Designing a Minibinder for a Vibrio Ribbon-Helix-Helix Protein

Our target is a ribbon-helix-helix domain-containing protein from Vibrio, and our binder is a helical miniprotein of 70 residues. Every structure and every verdict on binding is computed, not measured.

Target sequence: MCEIFANQPKENYQFITRSVRIDGHATSVKLEASFWNILEEIAQAQSMSLPRFIGLIYREALEYTGDITNFASLLRCACLIYLRDPTDVMTHVRSQLLASRTSTV

Starting binder: SRREKAEEVISALQASAREEGDDPEELEEAYRGLLKSPEGGARFARVVAKDDPELQEALAELLESMRREQ

Predicted structure:
Amino acid sequence: MCEIFANQPKENYQFITRSVRIDGHATSVKLEASFWNILEEIAQAQSMSLPRFIGLIYREALEYTGDITNFASLLRCACLIYLRDPTDVMTHVRSQLLASRTSTV
Amino acid sequence: SRREKAEEVISALQASAREEGDDPEELEEAYRGLLKSPEGGARFARVVAKDDPELQEALAELLESMRREQ
């Protein structure tokens, strides 16, 4: 099994760029390896696939702010929120989006 | 030292986020919230230092020290 990942970096903070399909649209997301692992944990806790969970956050961000200026930043913050308190992560994410919206409004 | 390596990891993650255009205030608030959690630092260390038990222990100790100094 380890042979499949020969020469994988041991640094879980190296950037990995993945293409994620959201409602039929390919969206490129660049995140540190550790945050991809966290996102997978969150998706499992929400009983959904990782692409579906990322799509959920994308839709919430569009709904609350009308524009997504740095989606990777939002995902990174969601991971930190989850690590702080793994319960009810979407409630906390929505609270952060609302705070950003008020500075815009 | 172990502490210095752990500090470098934290600095690298924060620098990478800022290089990618993260809002520094939002990033700082997210990390501050993480540090206020007694379990948050340990969870962070486990994920960031996956497969490196020595670094994981150093990160957990560093983050706990920062939490106590808040």
């Amino acid at each position: 099994m380890c042979e499949i990942f020969a020469n994988q970096p041991k640094e879980n903070y190296q950037f990995i760029t993945r293409s994620v399909r959201i409602d039929g649209h390919a969206t490129s997301v660049k995140l540190e390896a550790s945050f991809w692992n966290i996102l997978e944990e969150i998706a499992q806790a929400q009983s959904m696939s990782l692409p579906r969970f990322i799509g959920l956050i994308y839709r919430e961000a569009l709904e609350y702010t009308g524009d997504i200026t740095n989606f990777a930043s939002l995902l990174r913050c969601a991971c930190l929120i989850y690590l702080r308190d793994p319960t009810d992560v979407m409630t906390h994410v929505r609270s952060q989006l609302l705070a950003s919206r008020t500075s815009t409004v | 030292s172990r502490r210095e390596k752990a500090e470098e990891v934290i600095s690298a993650l924060q620098a990478s986020a800022r290089e990618e255009g993260d809002d520094p205030e939002e990033l700082e608030e997210a990390y501050r919230g993480l540090l206020k959690s007694p379990e948050g630092g340990a969870r962070f260390a486990r994920v960031v230092a996956k497969d490196d038990p020595e670094l994981q222990e150093a990160l957990a100790e560093l983050l706990e020290s920062m939490r106590r100094e808040q």

The site has two sides. On one, the target's Y13, F15 and K30 meet the binder's first helix. On the other, a target helix running through S73, R76, L80, L83 and R84 meets the binder's first loop and middle helices, with the target's I38 and E41 alongside. Each round mutates the working design, our best so far, and is judged against it.

Round 1. Once K5→L is considered, binding is expected to fall sharply relative to the working design. The binder's K5, in helix 1, has no steady contact with the target, yet with leucine there the model cannot place the binder reliably. The contacts don't explain this, and we keep lysine.

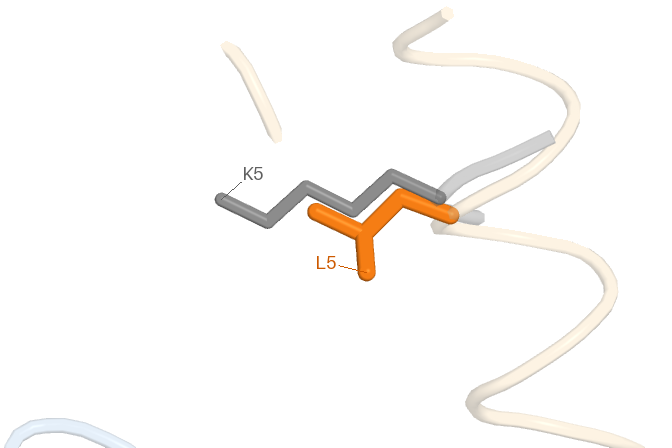
K5→L overlaid on the earlier pose, with the old side chain gray and the new one orange; target residues, blue in these close-ups, are too distant to appear. Throughout, dashed lines are the polar contacts of just the one model drawn; the text follows the consensus of the predictions, so the two can differ.

Round 2. For D22→G, the predicted effect is unfavorable. The binder's D22 sits in the first loop, where it hydrogen-bonds to the target's S73 and forms a salt bridge with R76. Glycine has no side chain for either job and only grazes the target's N70. The binder's A17 also loses touch with the target's R76, although its L27 moves against that arginine. The carboxylate probably anchors this loop, so D22 stays.

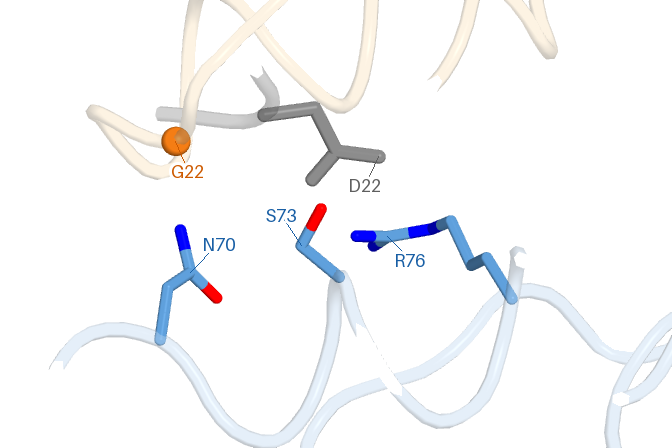
D22→G with the target's N70, S73 and R76.

Round 3. The thing to know about E20→D + D22→S + R43→I + R46→K is that it greatly weakens the predicted interaction. The binder's E20, D22 and R46 form salt bridges with the target's K30, R76 and E41, respectively, while its R43 hydrogen-bonds to the target's backbone at L83 and R84. We have shortened one acid, neutralized another and replaced both arginines. No dependable complex emerges, and we cannot apportion the blame. The set is dropped.

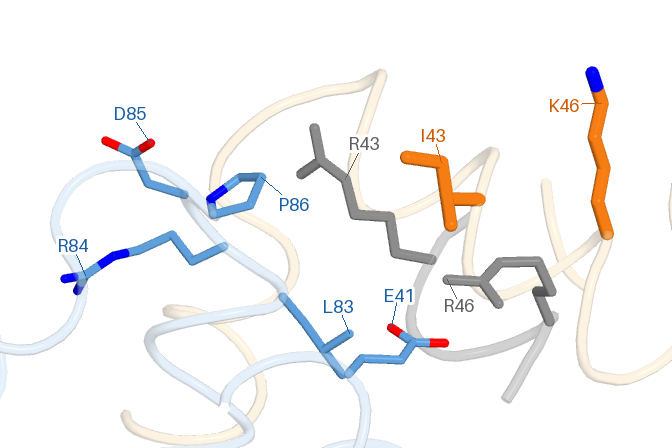
R43→I and R46→K overlaid on the earlier pose, with the target's E41, L83, R84 and P86.

Round 4. With R18→I, binding is expected to rise substantially. Position 18 is in the binder's helix 1, and neither side chain makes steady contact with the target. The changes are elsewhere: the binder's E26 trades a hydrogen bond to the target's S100 for packing against C77, L97 and R101. The binder's L13 also leaves the target's E32, and its E20 loses a backbone hydrogen bond to the target's N70. Isoleucine may alter how the binder's helices settle together, but that is an inference. I18 joins the working design.

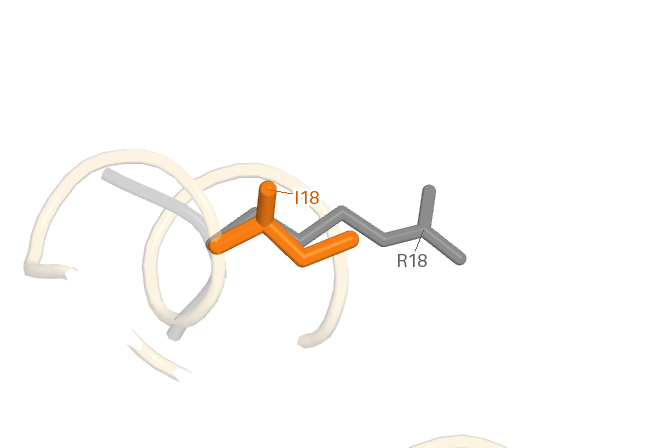
R18→I, with no target residue near enough to be drawn.

Round 5. For L13→F + D22→Y + E26→I + Y31→F, the forecast is strongly unfavorable. The binder's F13 leaves the target's Y13 for E32, F35, R76 and L80. Its Y22 rests against the target's N70 and S73 but cannot keep the salt bridge to R76, and its I26 likewise gives up one to R101. The binder's F31 only skims the target's L80, and its E20 loses its packing on the target's F15 and K30. The new greasy contacts seem a poor trade for the charge pairs, though no mutation is isolated. We keep none.

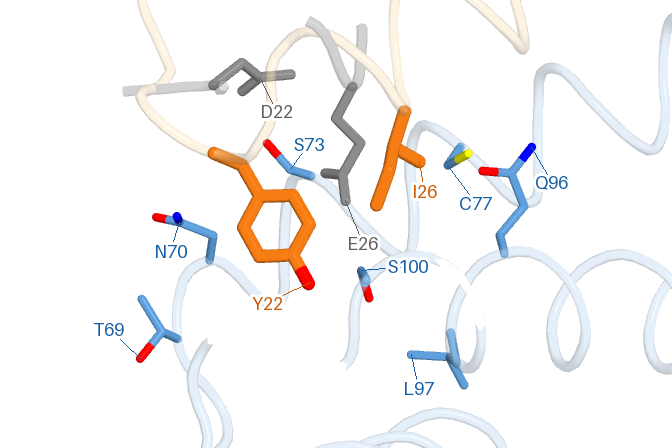
E26→I and D22→Y with the target's N70, S73, C77, L97 and S100.

Round 6. What to know about E20→R is that it severely weakens predicted binding. The binder's E20, near the end of helix 1, lies against the target's F15 and pairs with K30. Arginine brings a positive charge toward that lysine, and the model finds no convincing arrangement. Losing the charge pair is a likely contributor. Glutamate stays.

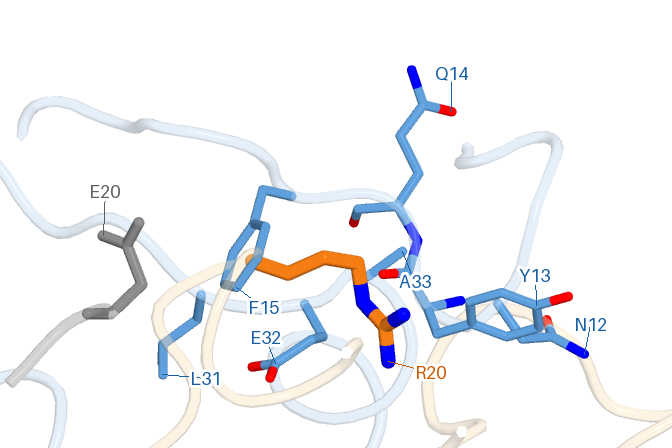
E20→R overlaid on the earlier pose, with the target's Y13, F15, L31 and E32.

Round 7. Once E8→S + E28→Y + V47→F + K50→N is considered, binding is expected to increase. The binder's positions 8 and 28 have no steady target contact before or after. In its helix 3, V47 packs against the target's S34 and I38; phenylalanine keeps the backbone hydrogen bond to S34 and spreads across N37, I38, E41 and L83. In the following loop, the binder's N50 hydrogen-bonds to the target's N12, which lysine only brushed, and its V48 now meets the target's Y13. Fuller packing and an amide partner are plausible reasons, but we cannot credit either alone. All four mutations are carried forward.

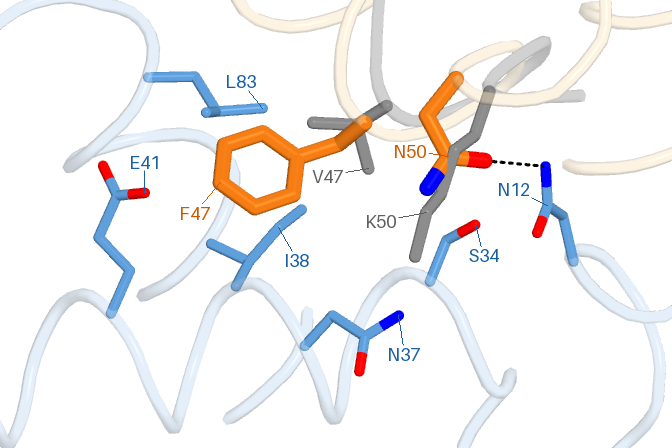
V47→F and K50→N with the target's N12, S34, N37, I38, E41 and L83.

Round 8. For L13→K + E26→D + R43→K + F44→L, the prediction is very unfavorable. The binder's L13 packs against the target's Y13, and its F44 against L80 and L83, so we are charging one hydrophobic contact and shrinking another. Lysine at binder position 43 keeps the charge but lacks arginine's spread of hydrogen-bond donors. The binder's E26 by now only grazes the target's C77. The variant has no reliable placement, any of these changes could contribute, and we discard it.

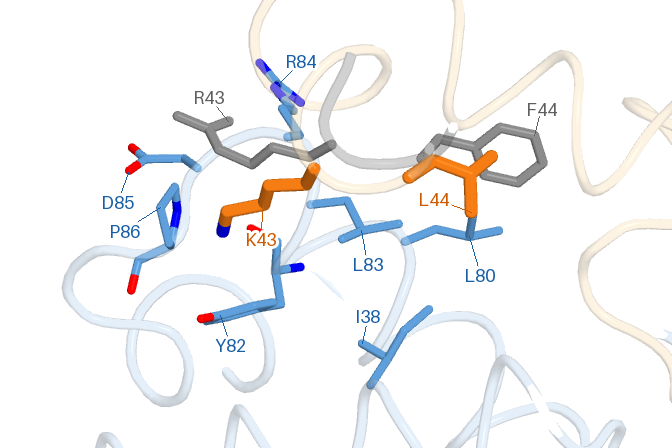
R43→K and F44→L overlaid on the earlier pose, with the target's I38, L80, L83, R84 and P86.

Round 9. The point about R43→M + A49→K + N50→M + L55→V is that it sharply weakens the modelled interaction. Methionine's side chain can replace neither the hydrogen bonds from the binder's R43 to the target's backbone nor the one from its N50 to the target's N12. The binder's A49 and L55 have only glancing contacts, with the target's N12 and Y13. No trustworthy complex results, perhaps because those polar links are gone. The working design stands.

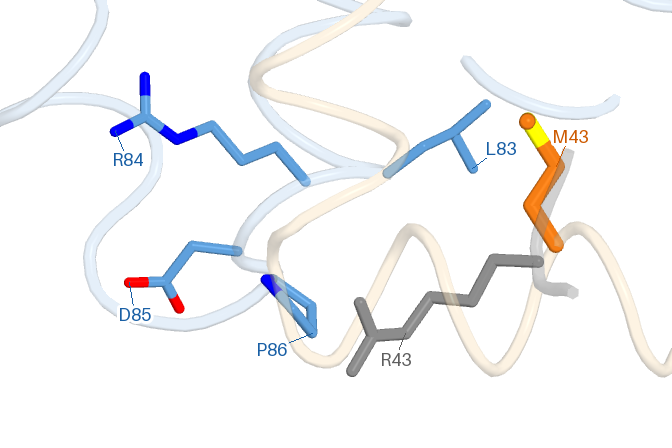
R43→M overlaid on the earlier pose, with the target's L83, R84, D85 and P86.

Round 10. With L13→I + L34→F + F47→L + D52→H, binding is expected to drop steeply. The first three mutations stay hydrophobic but reshape the binder's contacts with the target's Y13, its L80 and L83, and the patch around its I38. The fourth removes the binder's acid opposite the target's K10. The model cannot settle on a placement, so we cannot separate shape from charge. None is kept.

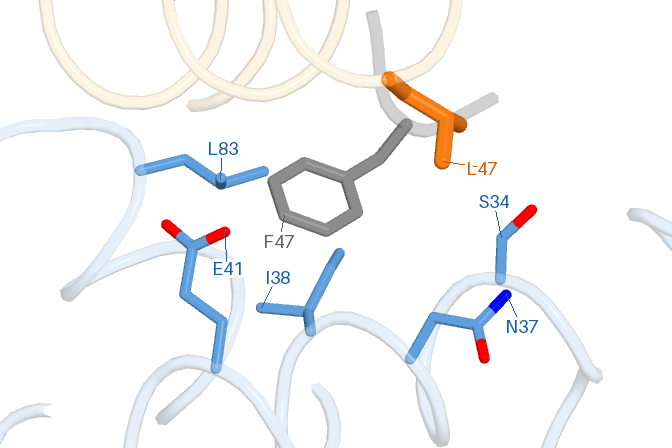
F47→L overlaid on the earlier pose, with the target's S34, N37, I38, E41 and L83.

Round 11. For L34→D + F44→Y + V48→P + E54→W, the computed effect is heavily unfavorable. The binder's L34 and F44 both lie against the target's L80 and L83, a nonpolar surface ill suited to a carboxylate or an added hydroxyl. Proline could distort the binder's backbone where V48 hydrogen-bonds to the target's N12. The binder's E54 has no steady contact. With several suspects and no credible complex, we set the variant aside.

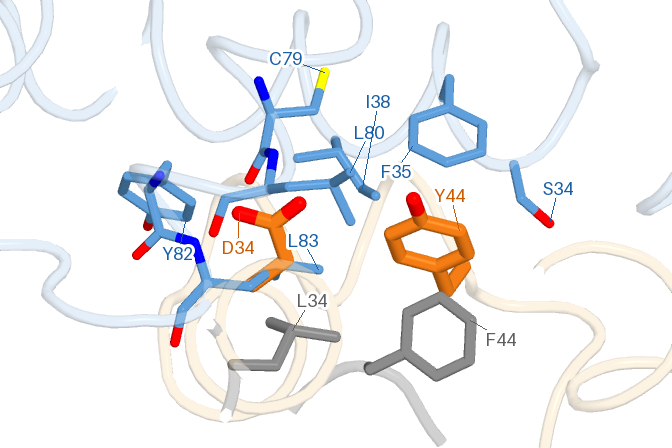
L34→D and F44→Y overlaid on the earlier pose, with the target's F35, I38, L80 and L83.

Round 12. The thing to know about R43→W is that it greatly weakens predicted binding. Here position 43, in the binder's helix 3, changes alone. Arginine lies along the target's L83 and P86 and hydrogen-bonds to the backbone of L83 and R84, at the end of a helix, where exposed carbonyls welcome a positive donor. Tryptophan offers bulk but probably cannot reproduce that cap, and the placement becomes uncertain. Arginine stays.

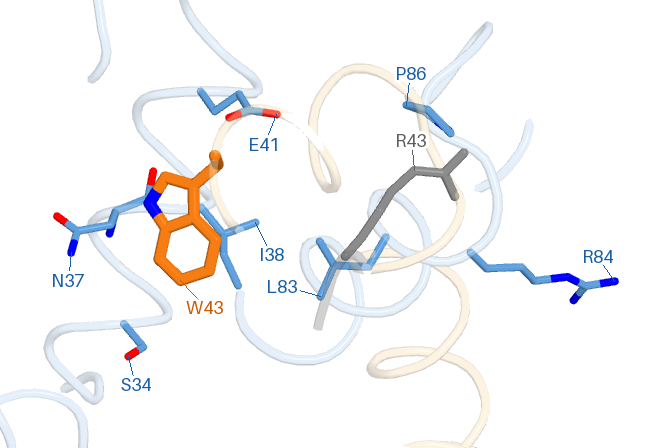
R43→W overlaid on the earlier pose, with the target's I38, E41, L83, R84 and P86.

Round 13. Once E20→N is considered, binding is expected to decrease. The binder's asparagine still lies against the target's F15, but its link to K30 is now a hydrogen bond instead of a salt bridge. A shorter, neutral side chain appears to do only part of glutamate's job, so we keep E20.

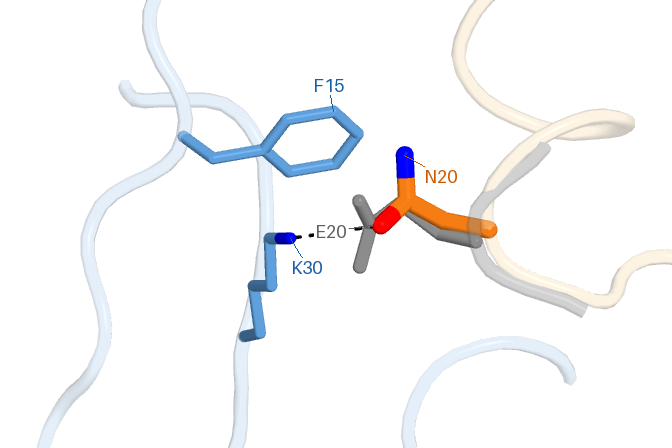
E20→N with the target's F15 and K30.

Round 14. For R43→A, the prediction is strongly unfavorable. Alanine can neither donate side-chain hydrogen bonds to the target's backbone at L83 and R84 nor match arginine's reach toward P86, and no dependable complex forms. Since a small residue fares poorly just as a large one does, the binder seems to need arginine's particular chemistry here. R43 remains.

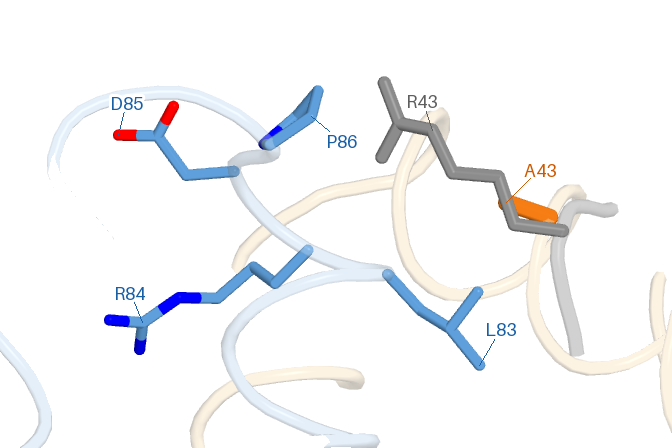
R43→A overlaid on the earlier pose, with the target's L83, R84, D85 and P86.

Round 15. What to know about K36→Y is that it severely weakens the modelled interaction. The binder's K36, in helix 2, rests against the target's R84, positive beside positive. You might expect removing that repulsion to help, yet with tyrosine the binder has no reliable placement. The contacts leave this unexplained, and lysine stays.

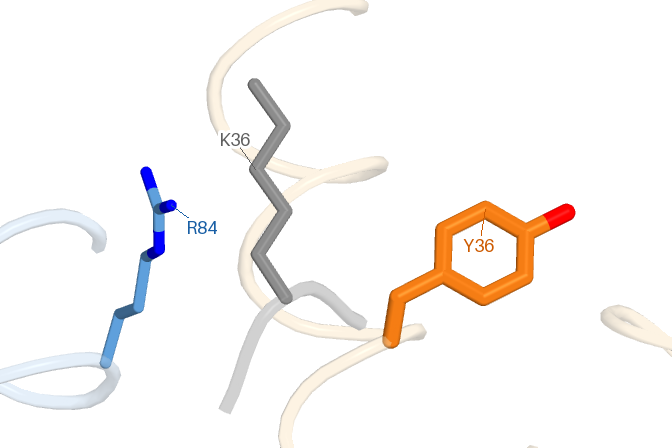
K36→Y overlaid on the earlier pose, with the target's R84.

Round 16. With D52→T, binding is expected to fall by a wide margin. The binder's D52, in the loop after helix 3, forms a salt bridge with the target's K10. Threonine is neutral and makes no steady contact with the target. This outlying charge pair appears to matter a good deal, and we retain it.

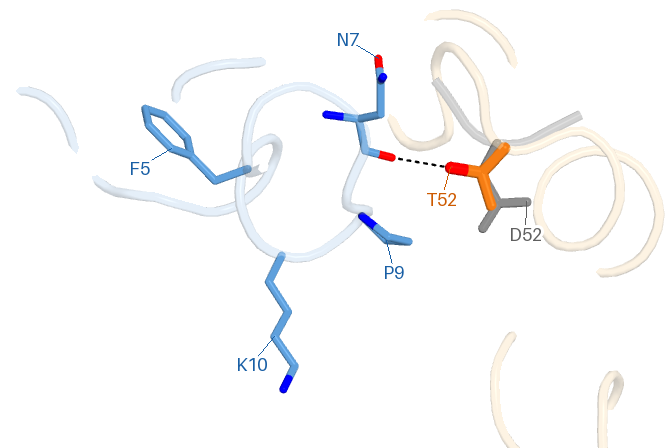
D52→T with the target's F5, N7, P9 and K10.

Round 17. For E20→D, the forecast is very unfavorable. Aspartate keeps the charge but is one methylene shorter, and the model no longer places the binder with confidence. The binder's glutamate may need its full length to lie along the target's F15 and pair with K30. Length is not the whole story, since the equally short asparagine fares less badly, a difference the contacts don't explain. E20 stays.

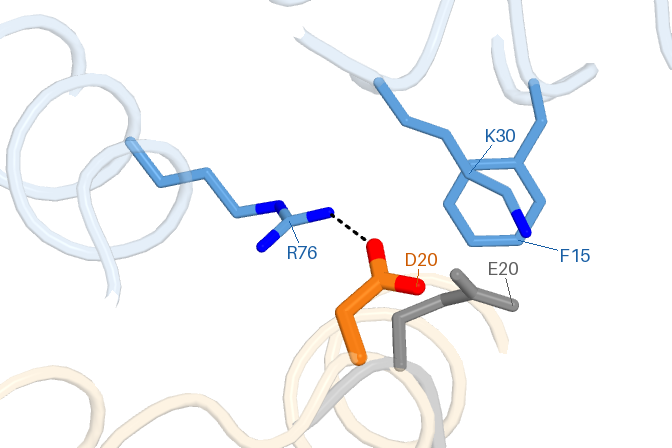
E20→D overlaid on the earlier pose, with the target's F15, K30 and R76.

Our best design, then, comes from round 7 and carries E8→S + R18→I + E28→Y + V47→F + K50→N. It is predicted to bind far better than the starting binder, with a confidently modelled interface.

Final binder: SRREKAESVISALQASAIEEGDDPEELYEAYRGLLKSPEGGARFARFVANDDPELQEALAELLESMRREQ

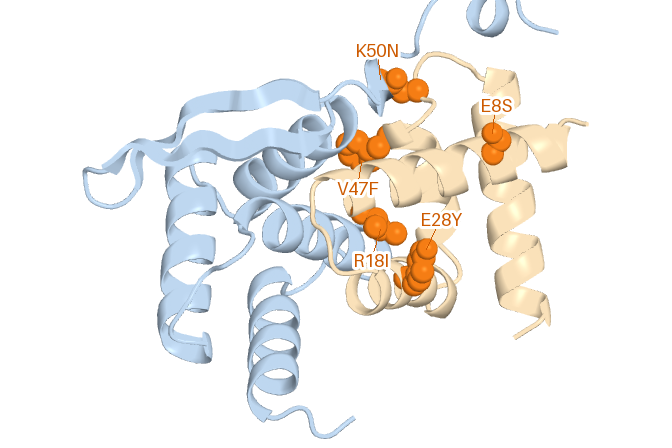
The final complex, with the target pale blue, the binder pale orange and the side chains that differ from the start as orange spheres.

So what does this target want? The predictions favor acids facing its positive residues: the binder's E20 at the target's K30, D22 at R76 and D52 at K10. They also favor arginine at binder position 43, capping the target's backbone at L83 and R84. Each of these is supported by a single mutation.

Between those anchors, they favor hydrophobic packing: the binder's L13 against the target's Y13, its L34 and F44 against L80 and L83, and its F47 across the patch around I38. The binder's N50 adds an amide for the target's N12. These positions change only in groups, so their individual worth is less certain.

The predictions argue against shortening, neutralizing or reversing the acid at binder position 20, removing those at 22 and 52, or replacing R43. They also caution against judging by contacts alone: the binder's I18, K5 and K36 are all preferred to the alternatives tried, for reasons the interface does not reveal.